# Swap by swap: a nanobody against a GIY-YIG nuclease family protein

The starting design is a 117-residue nanobody that sits across strands and a helical surface of its target, a GIY-YIG nuclease family protein from Cyanophyceae. Nothing here has been assayed: all structures and effects on binding are a model's predictions.

Target sequence: MGSPHLEAERARLLQLIHGIRRSGSIAPINVWISPVPKGKYLYYKLSSKNPEYKNQHLGKAGSEKYRDWRSRIQRREVLTELEQQLSMLQALIDRQAVADIEIPEE

Starting design: QLQLVESGGGLVQAGGSLRLSCTASGSVYQMGWFRQGPGKEREFVAVIIIPGGREYYVDSVKGRFTISRDNAKNTLYLQMNSLKSEDTAVYYCAAEGPETGSGLDYWGKGTRVTVSS

Structure prediction before any mutation:
Amino acid sequence: MGSPHLEAERARLLQLIHGIRRSGSIAPINVWISPVPKGKYLYYKLSSKNPEYKNQHLGKAGSEKYRDWRSRIQRREVLTELEQQLSMLQALIDRQAVADIEIPEE
Amino acid sequence: QLQLVESGGGLVQAGGSLRLSCTASGSVYQMGWFRQGPGKEREFVAVIIIPGGREYYVDSVKGRFTISRDNAKNTLYLQMNSLKSEDTAVYYCAAEGPETGSGLDYWGKGTRVTVSS
Repeated sequence: MGSPHLEAERARLLQLIHGIRRSGSIAPINVWISPVPKGKYLYYKLSSKNPEYKNQHLGKAGSEKYRDWRSRIQRREVLTELEQQLSMLQALIDRQAVADIEIPEE
Repeated sequence: QLQLVESGGGLVQAGGSLRLSCTASGSVYQMGWFRQGPGKEREFVAVIIIPGGREYYVDSVKGRFTISRDNAKNTLYLQMNSLKSEDTAVYYCAAEGPETGSGLDYWGKGTRVTVSS
């Protein structure tokens, strides 16, 4: 049986998810960093369909605004992946529980 | 320490095509191409920002160059079509590592592209 191992992995994923959510701000799903080339220099801005965030200037890489938004987006991307893994793991746990309920008696 | 190895440069006639490759030895946040022509300053060509997969190009190459990445091989490509003599340059691969936003700190040694008329 894999159920105790699967439940332990589920608990580990939940711990990771909770830790990331407490570590800092999470970027909205429709916000991305976009480069703005200027000669030999590369500057950065936010790209979004949301006017609140659209075209906010972040400066060069290494600036406080750039680092902050990079971190917010990184947290969002990691959370999205972990939540997808959790969903897949939960589906596996549910299938295992159904198989365990079936009793092959004669 | 992230390392970048370019390949694919060469001599090609105007109107021709080349594909450049750059393999990164570790994780990257963004990767791109810069170039330096004879007697000119280095200029931006194209970049991919890995989260979201957004691609950006300098205007002079839009429609002719395509940047792409093979995530499994950790390799960046630049497909260069309809090459012009002004595309003659040393092409450099550049990358930002997974650190907290320090910029394009890692650079390859470059690969030479010569476009003959």

Numbering runs sequentially along each chain, without an antibody scheme. On the strands, the binder's Phe44, Val47, Ile49, Arg54 and Tyr56 cover target Trp32 to Pro35, Pro37 and Leu42. Binder Gln30 hydrogen-bonds to target Tyr44 and Tyr66. On the helix, target Arg70 meets the binder's Tyr29, Glu96 and nearby loop backbone.

Each step makes one or two swaps in the current lead, the best binder so far.

## Step 1: Q30A and G103W

Gln30 hydrogen-bonds to target Tyr44 and Tyr66, while Gly103 grazes target Ala61. The pair ranks far lower than the start, and the model cannot place it reliably. Lost hydrogen bonds or crowding by tryptophan could each be responsible.

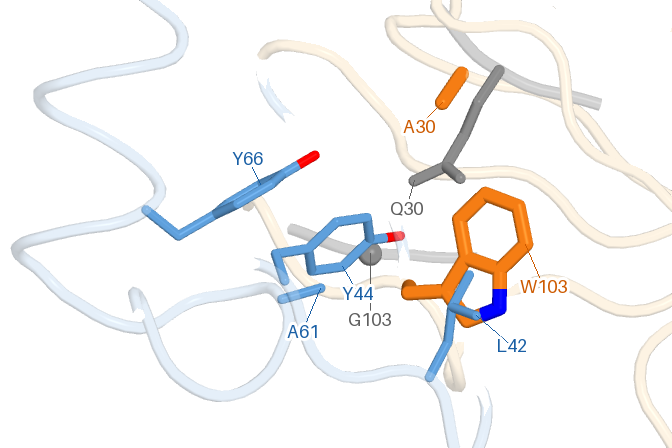
Q30A and G103W near target Tyr44, Ala61 and Tyr66, with old side chains gray, new ones orange and target residues blue. Each close-up shows one of several predicted models, with close polar atoms joined by dashes; the discussion ignores those that don't recur across predictions.

## Step 2: T100Y

Thr100 has a backbone hydrogen bond with target Arg67. With tyrosine, the design ranks lower. The new side chain packs against and hydrogen-bonds to target Gln74, but backbone bonds with target Arg67 and Arg70 disappear, as does packing on target Ile33. Accommodating the ring may shift the loop.

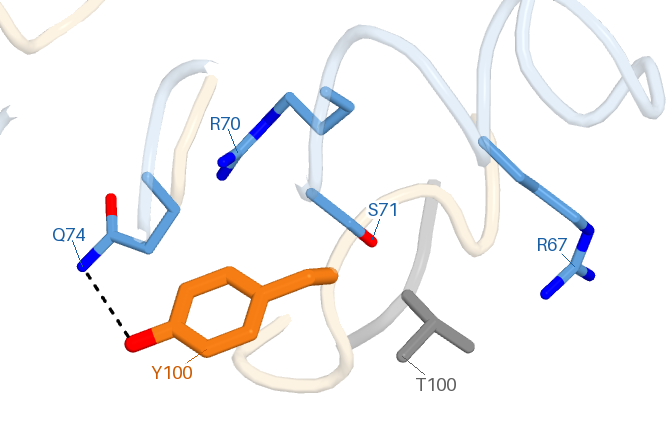
T100Y beside target Arg67, Arg70, Ser71 and Gln74.

## Step 3: I49T

Ile49 rests against target Ile33. Threonine ranks lower and leaves the pose uncertain. A smaller, more polar side chain probably suits this hydrophobic patch less well.

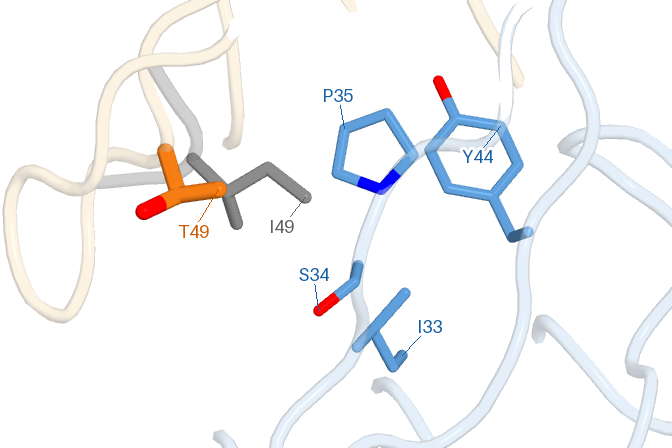
I49T with target Ile33, Ser34, Pro35 and Tyr44.

## Step 4: P51R and G52R

Both old residues brush target Trp32, and Pro51 also skims target Ile73 and Glu77. The double swap ranks higher and becomes the current lead.

Arg51 forms a salt bridge with target Glu77, and Arg52 lies against target Trp32, plausibly because an aromatic face attracts a positive charge. Elsewhere, contacts appear with target Lys40 and Tyr41, while binder Ile49, Arg54 and Tyr56 each lose an interaction. This step alone cannot divide the credit.

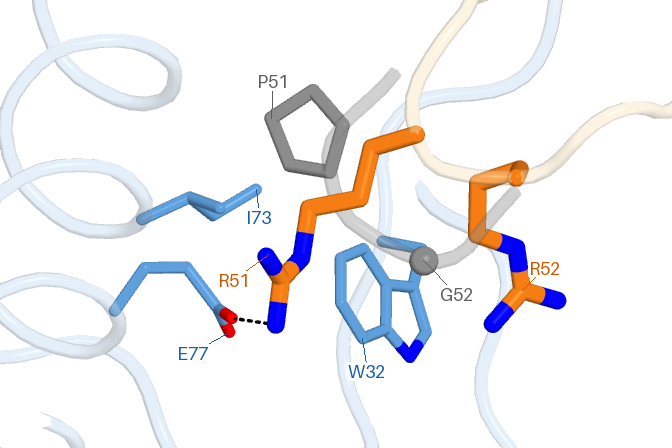
P51R and G52R near target Trp32, Ile73 and Glu77.

## Step 5: I49M

In the current lead, Ile49 sits against target Pro35. Methionine ranks higher and is carried forward. Its partner is the same, so the contacts do not explain the gain, though a longer, flexible chain may fit the proline ring better.

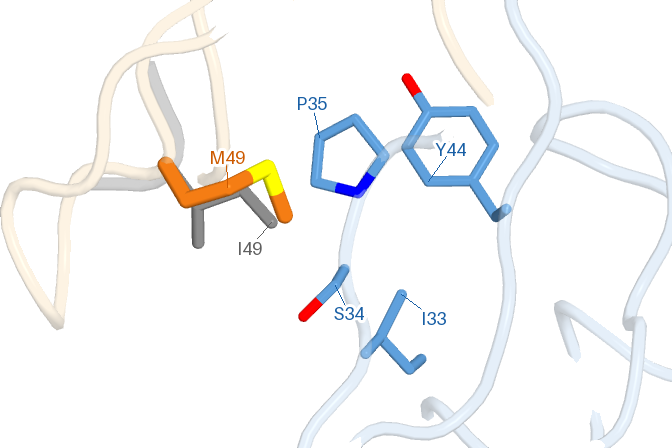
I49M among target Ile33, Ser34, Pro35 and Tyr44.

## Step 6: P98L

Pro98 hydrogen-bonds through its backbone to target Arg70. The leucine variant ranks higher and takes over as the current lead. That bond persists, while binder Thr100 loses contacts it had by now made with target Arg70 and Ser71. No new contact accounts for the result; removing proline's constraint may relax the loop.

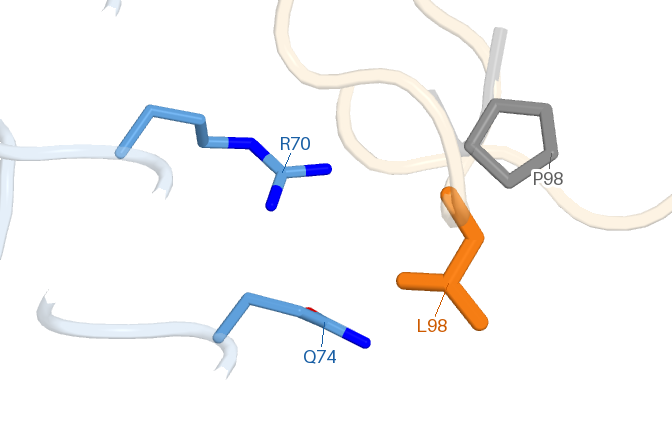
P98L beside target Arg70 and Gln74.

## Step 7: S102G

Ser102 only skims target Gly62 and Arg67. Glycine ranks about level and is not adopted. Its contacts are equally faint, suggesting that the hydroxyl contributes little.

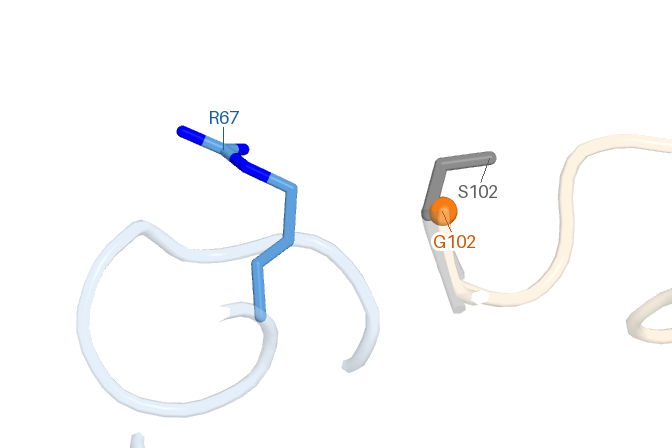
S102G near target Arg67.

## Step 8: M49V

Met49 leans on target Pro35. Valine here ranks lower. It still reaches that proline, and binder Phe44 gains contact with target Tyr41, but binder Gly97 loses its bond to target Arg70. The shorter chain may alter how the nanobody sits.

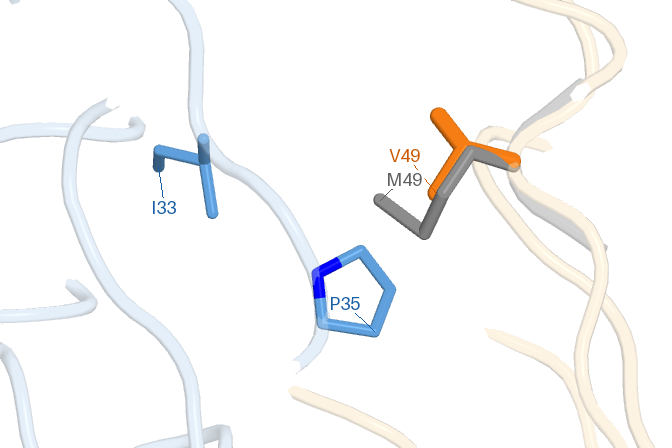
M49V with target Ile33 and Pro35.

## Step 9: R51L

Arg51 touches target Trp32 and pairs with target Glu77. The swap ranks far lower. Leucine contacts both partners, and binder Tyr56 regains a hydrogen bond to target Ser34, but the salt bridge is gone. Packing apparently cannot replace charge here.

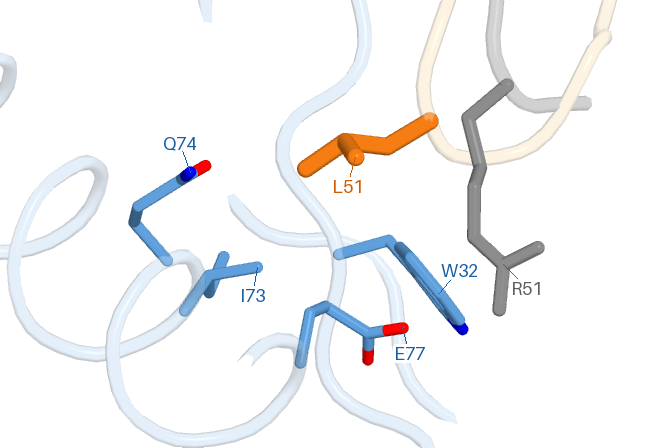
R51L near target Trp32, Ile73, Gln74 and Glu77.

## Step 10: G97W and L104V

Gly97 makes a backbone hydrogen bond to target Arg70, and Leu104 grazes target Tyr44 and Ala61. Together the swaps rank far lower. Trp97 loses the bond, and Val104 has no consistent target contact. The loop may need glycine's flexibility, although either swap could be costly.

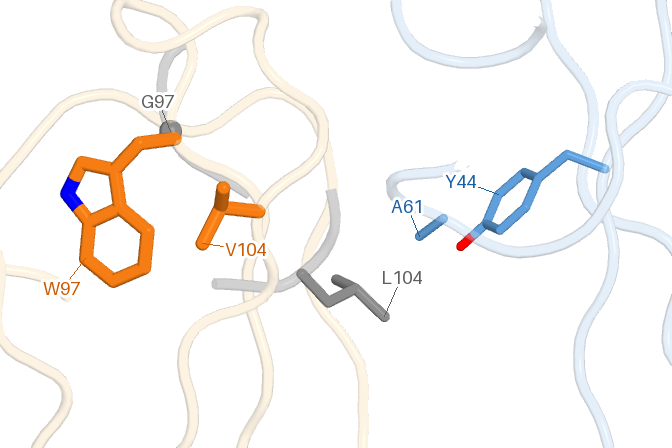
G97W and L104V with target Tyr44 and Ala61.

## Step 11: Y29W and M49Y

Tyr29 lies against target Arg70, and Met49 against target Pro35. This variant ranks far lower. Both contacts survive and others appear, with Trp29 extending to target Ile73 and Gln74. However, binder Gln30 and Glu41 lose their hydrogen bonds to target Tyr44 and Tyr41, respectively. Either larger side chain may push the binder out of position.

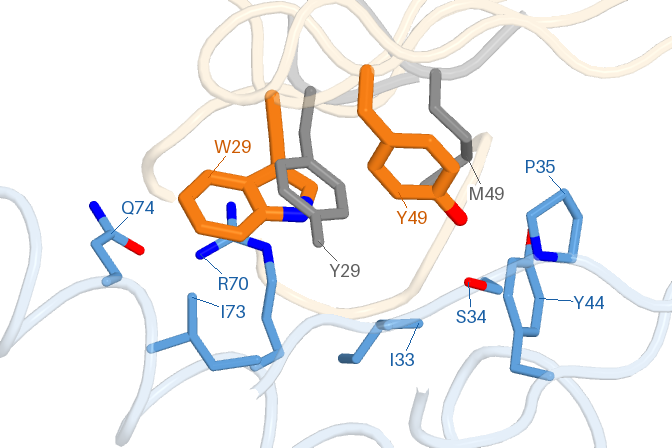
Y29W and M49Y amid target Pro35, Tyr44, Arg70, Ile73 and Gln74.

## Step 12: R52I

Arg52 rests on target Trp32. Isoleucine ranks far lower. It leaves the ring and only brushes target Ser34, so its short, branched shape seems poorly suited to this site.

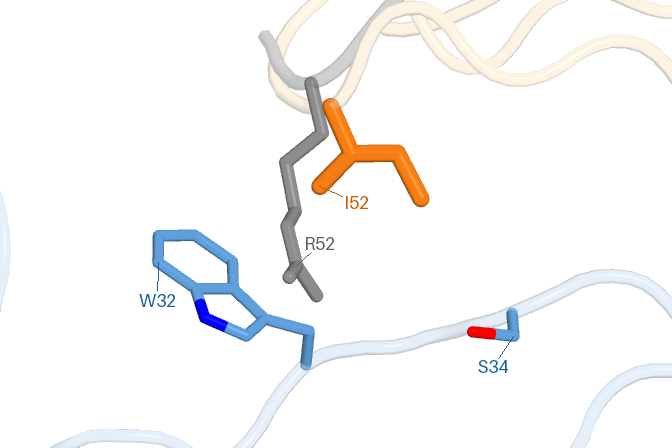
R52I beside target Trp32 and Ser34.

## Step 13: V47M and G97D

Val47 contacts target Pro35 and Leu42, while Gly97 bonds to target Arg70. The result ranks far lower than the current lead. Met47 keeps both partners, but Asp97 hardly meets the arginine despite its opposite charge. Contacts grow at target Ile33 and Ser34 and are lost at target Lys40 and Tyr41, suggesting a shift that either swap could cause.

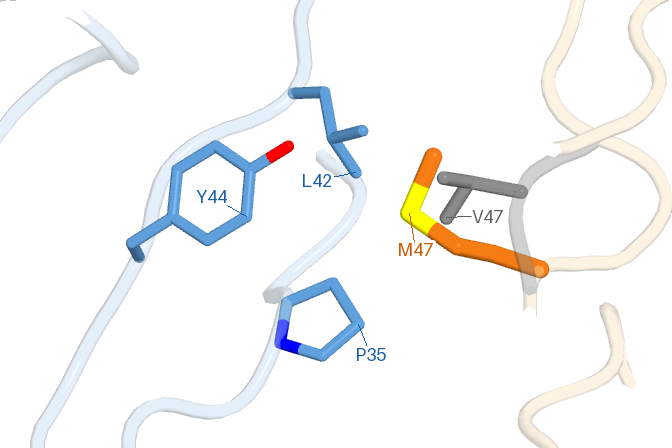
V47M with target Pro35, Leu42 and Tyr44.

## Step 14: R52W

Arg52 again starts against target Trp32. Tryptophan ranks about the same, so arginine stays. The new ring keeps the contact, implying that a broad, flat group can serve without a positive charge.

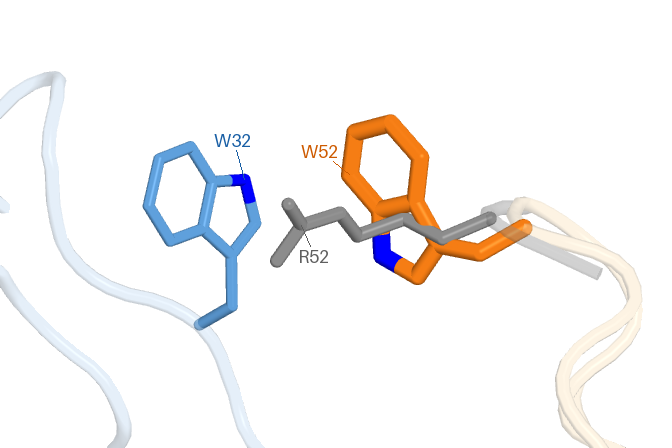
R52W next to target Trp32.

## Step 15: R52W and L104M

Arg52 covers target Trp32, and Leu104 lightly touches target Tyr44 and Ala61. The combination ranks lower. Since R52W alone is neutral, L104M is the likely cause, at least in this pairing. The contacts are unchanged and offer no explanation.

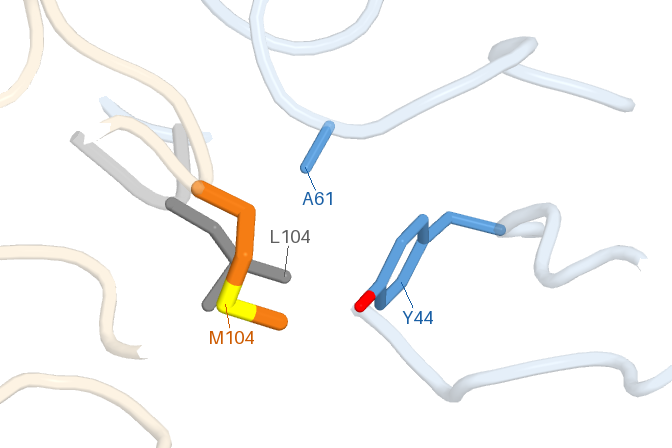
L104M near target Tyr44 and Ala61.

## Step 16: R52G

This swap returns Arg52, which contacts target Trp32, to the starting glycine. The design ranks lower. Gly52 has no lasting target contact, which suggests that Arg52 makes a contribution of its own alongside Arg51.

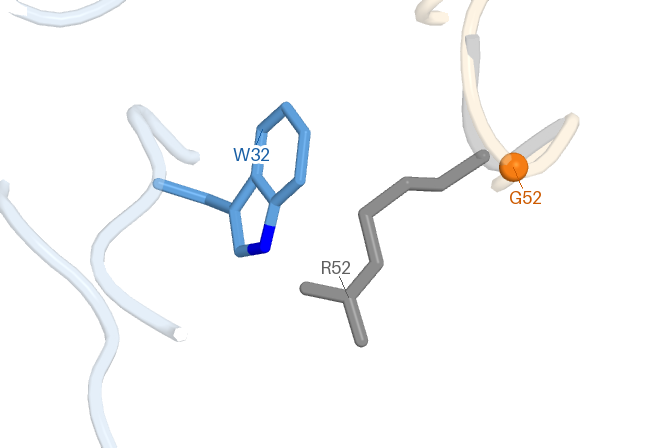
R52G beside target Trp32.

## Step 17: R52Y and G97Y

Arg52 meets target Trp32, and Gly97 hydrogen-bonds to target Arg70. With two tyrosines, the variant ranks lower. Tyr52 preserves the ring contact, but binder Arg51 loses its own, and Tyr97 gives up the backbone bond. Either loss could matter.

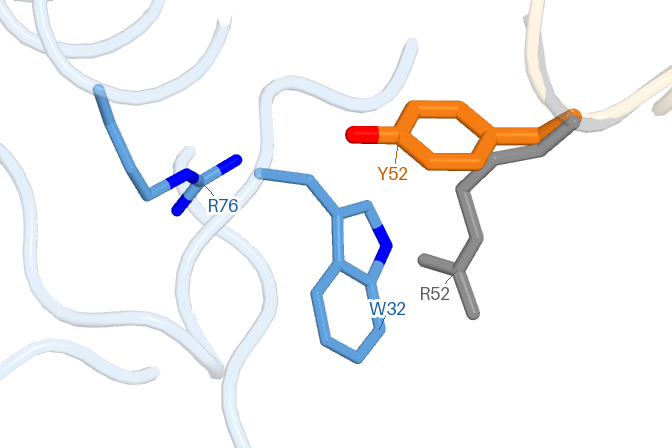
R52Y with target Trp32 and Arg76.

## The final design

The best design is the lead from step 6, carrying I49M, P51R, G52R and P98L. It ranks far higher than the start, and its interface is predicted with confidence.

Final sequence: QLQLVESGGGLVQAGGSLRLSCTASGSVYQMGWFRQGPGKEREFVAVIMIRRGREYYVDSVKGRFTISRDNAKNTLYLQMNSLKSEDTAVYYCAAEGLETGSGLDYWGKGTRVTVSS

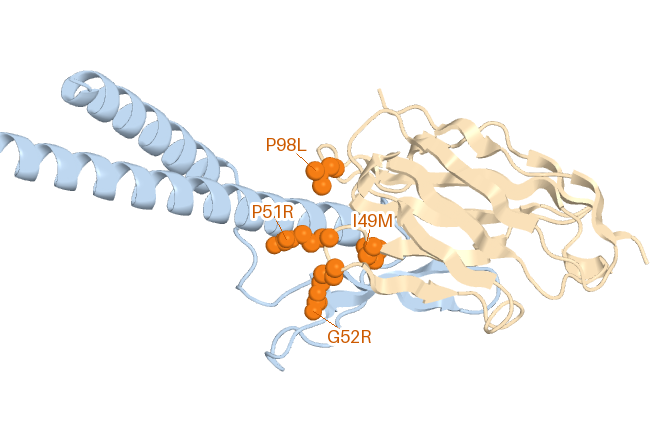
The final complex, with the target pale blue, the binder pale orange and side chains changed from the start as orange spheres.

## What this target wants from a binder

Around target Trp32 and Glu77, the predictions favor a positive charge at binder position 51 and a side chain with a broad, flat group, arginine or tryptophan, at 52. Over target Pro35, Pro37 and Leu42, they favor hydrophobic cover from binder Phe44, Val47, Tyr56 and a flexible Met49. Binder Glu41 and Glu43 extend this surface to target Lys40 and Tyr41.

Toward the helix, the favored design keeps Gln30 bonded to target Tyr44 and Tyr66, and Glu96 to target Tyr66 and Arg70. Binder Tyr29 and the backbones of Gly97 and Leu98 also hold that arginine, with leucine preferred to proline at 98.

The predictions argue against leucine at 51, isoleucine or glycine at 52, and short, branched residues at 49. Every variant that replaces Gly97 loses its backbone bond and ranks lower, though each also carries a second swap. Added bulk that gains contacts while displacing existing hydrogen bonds is likewise disfavored.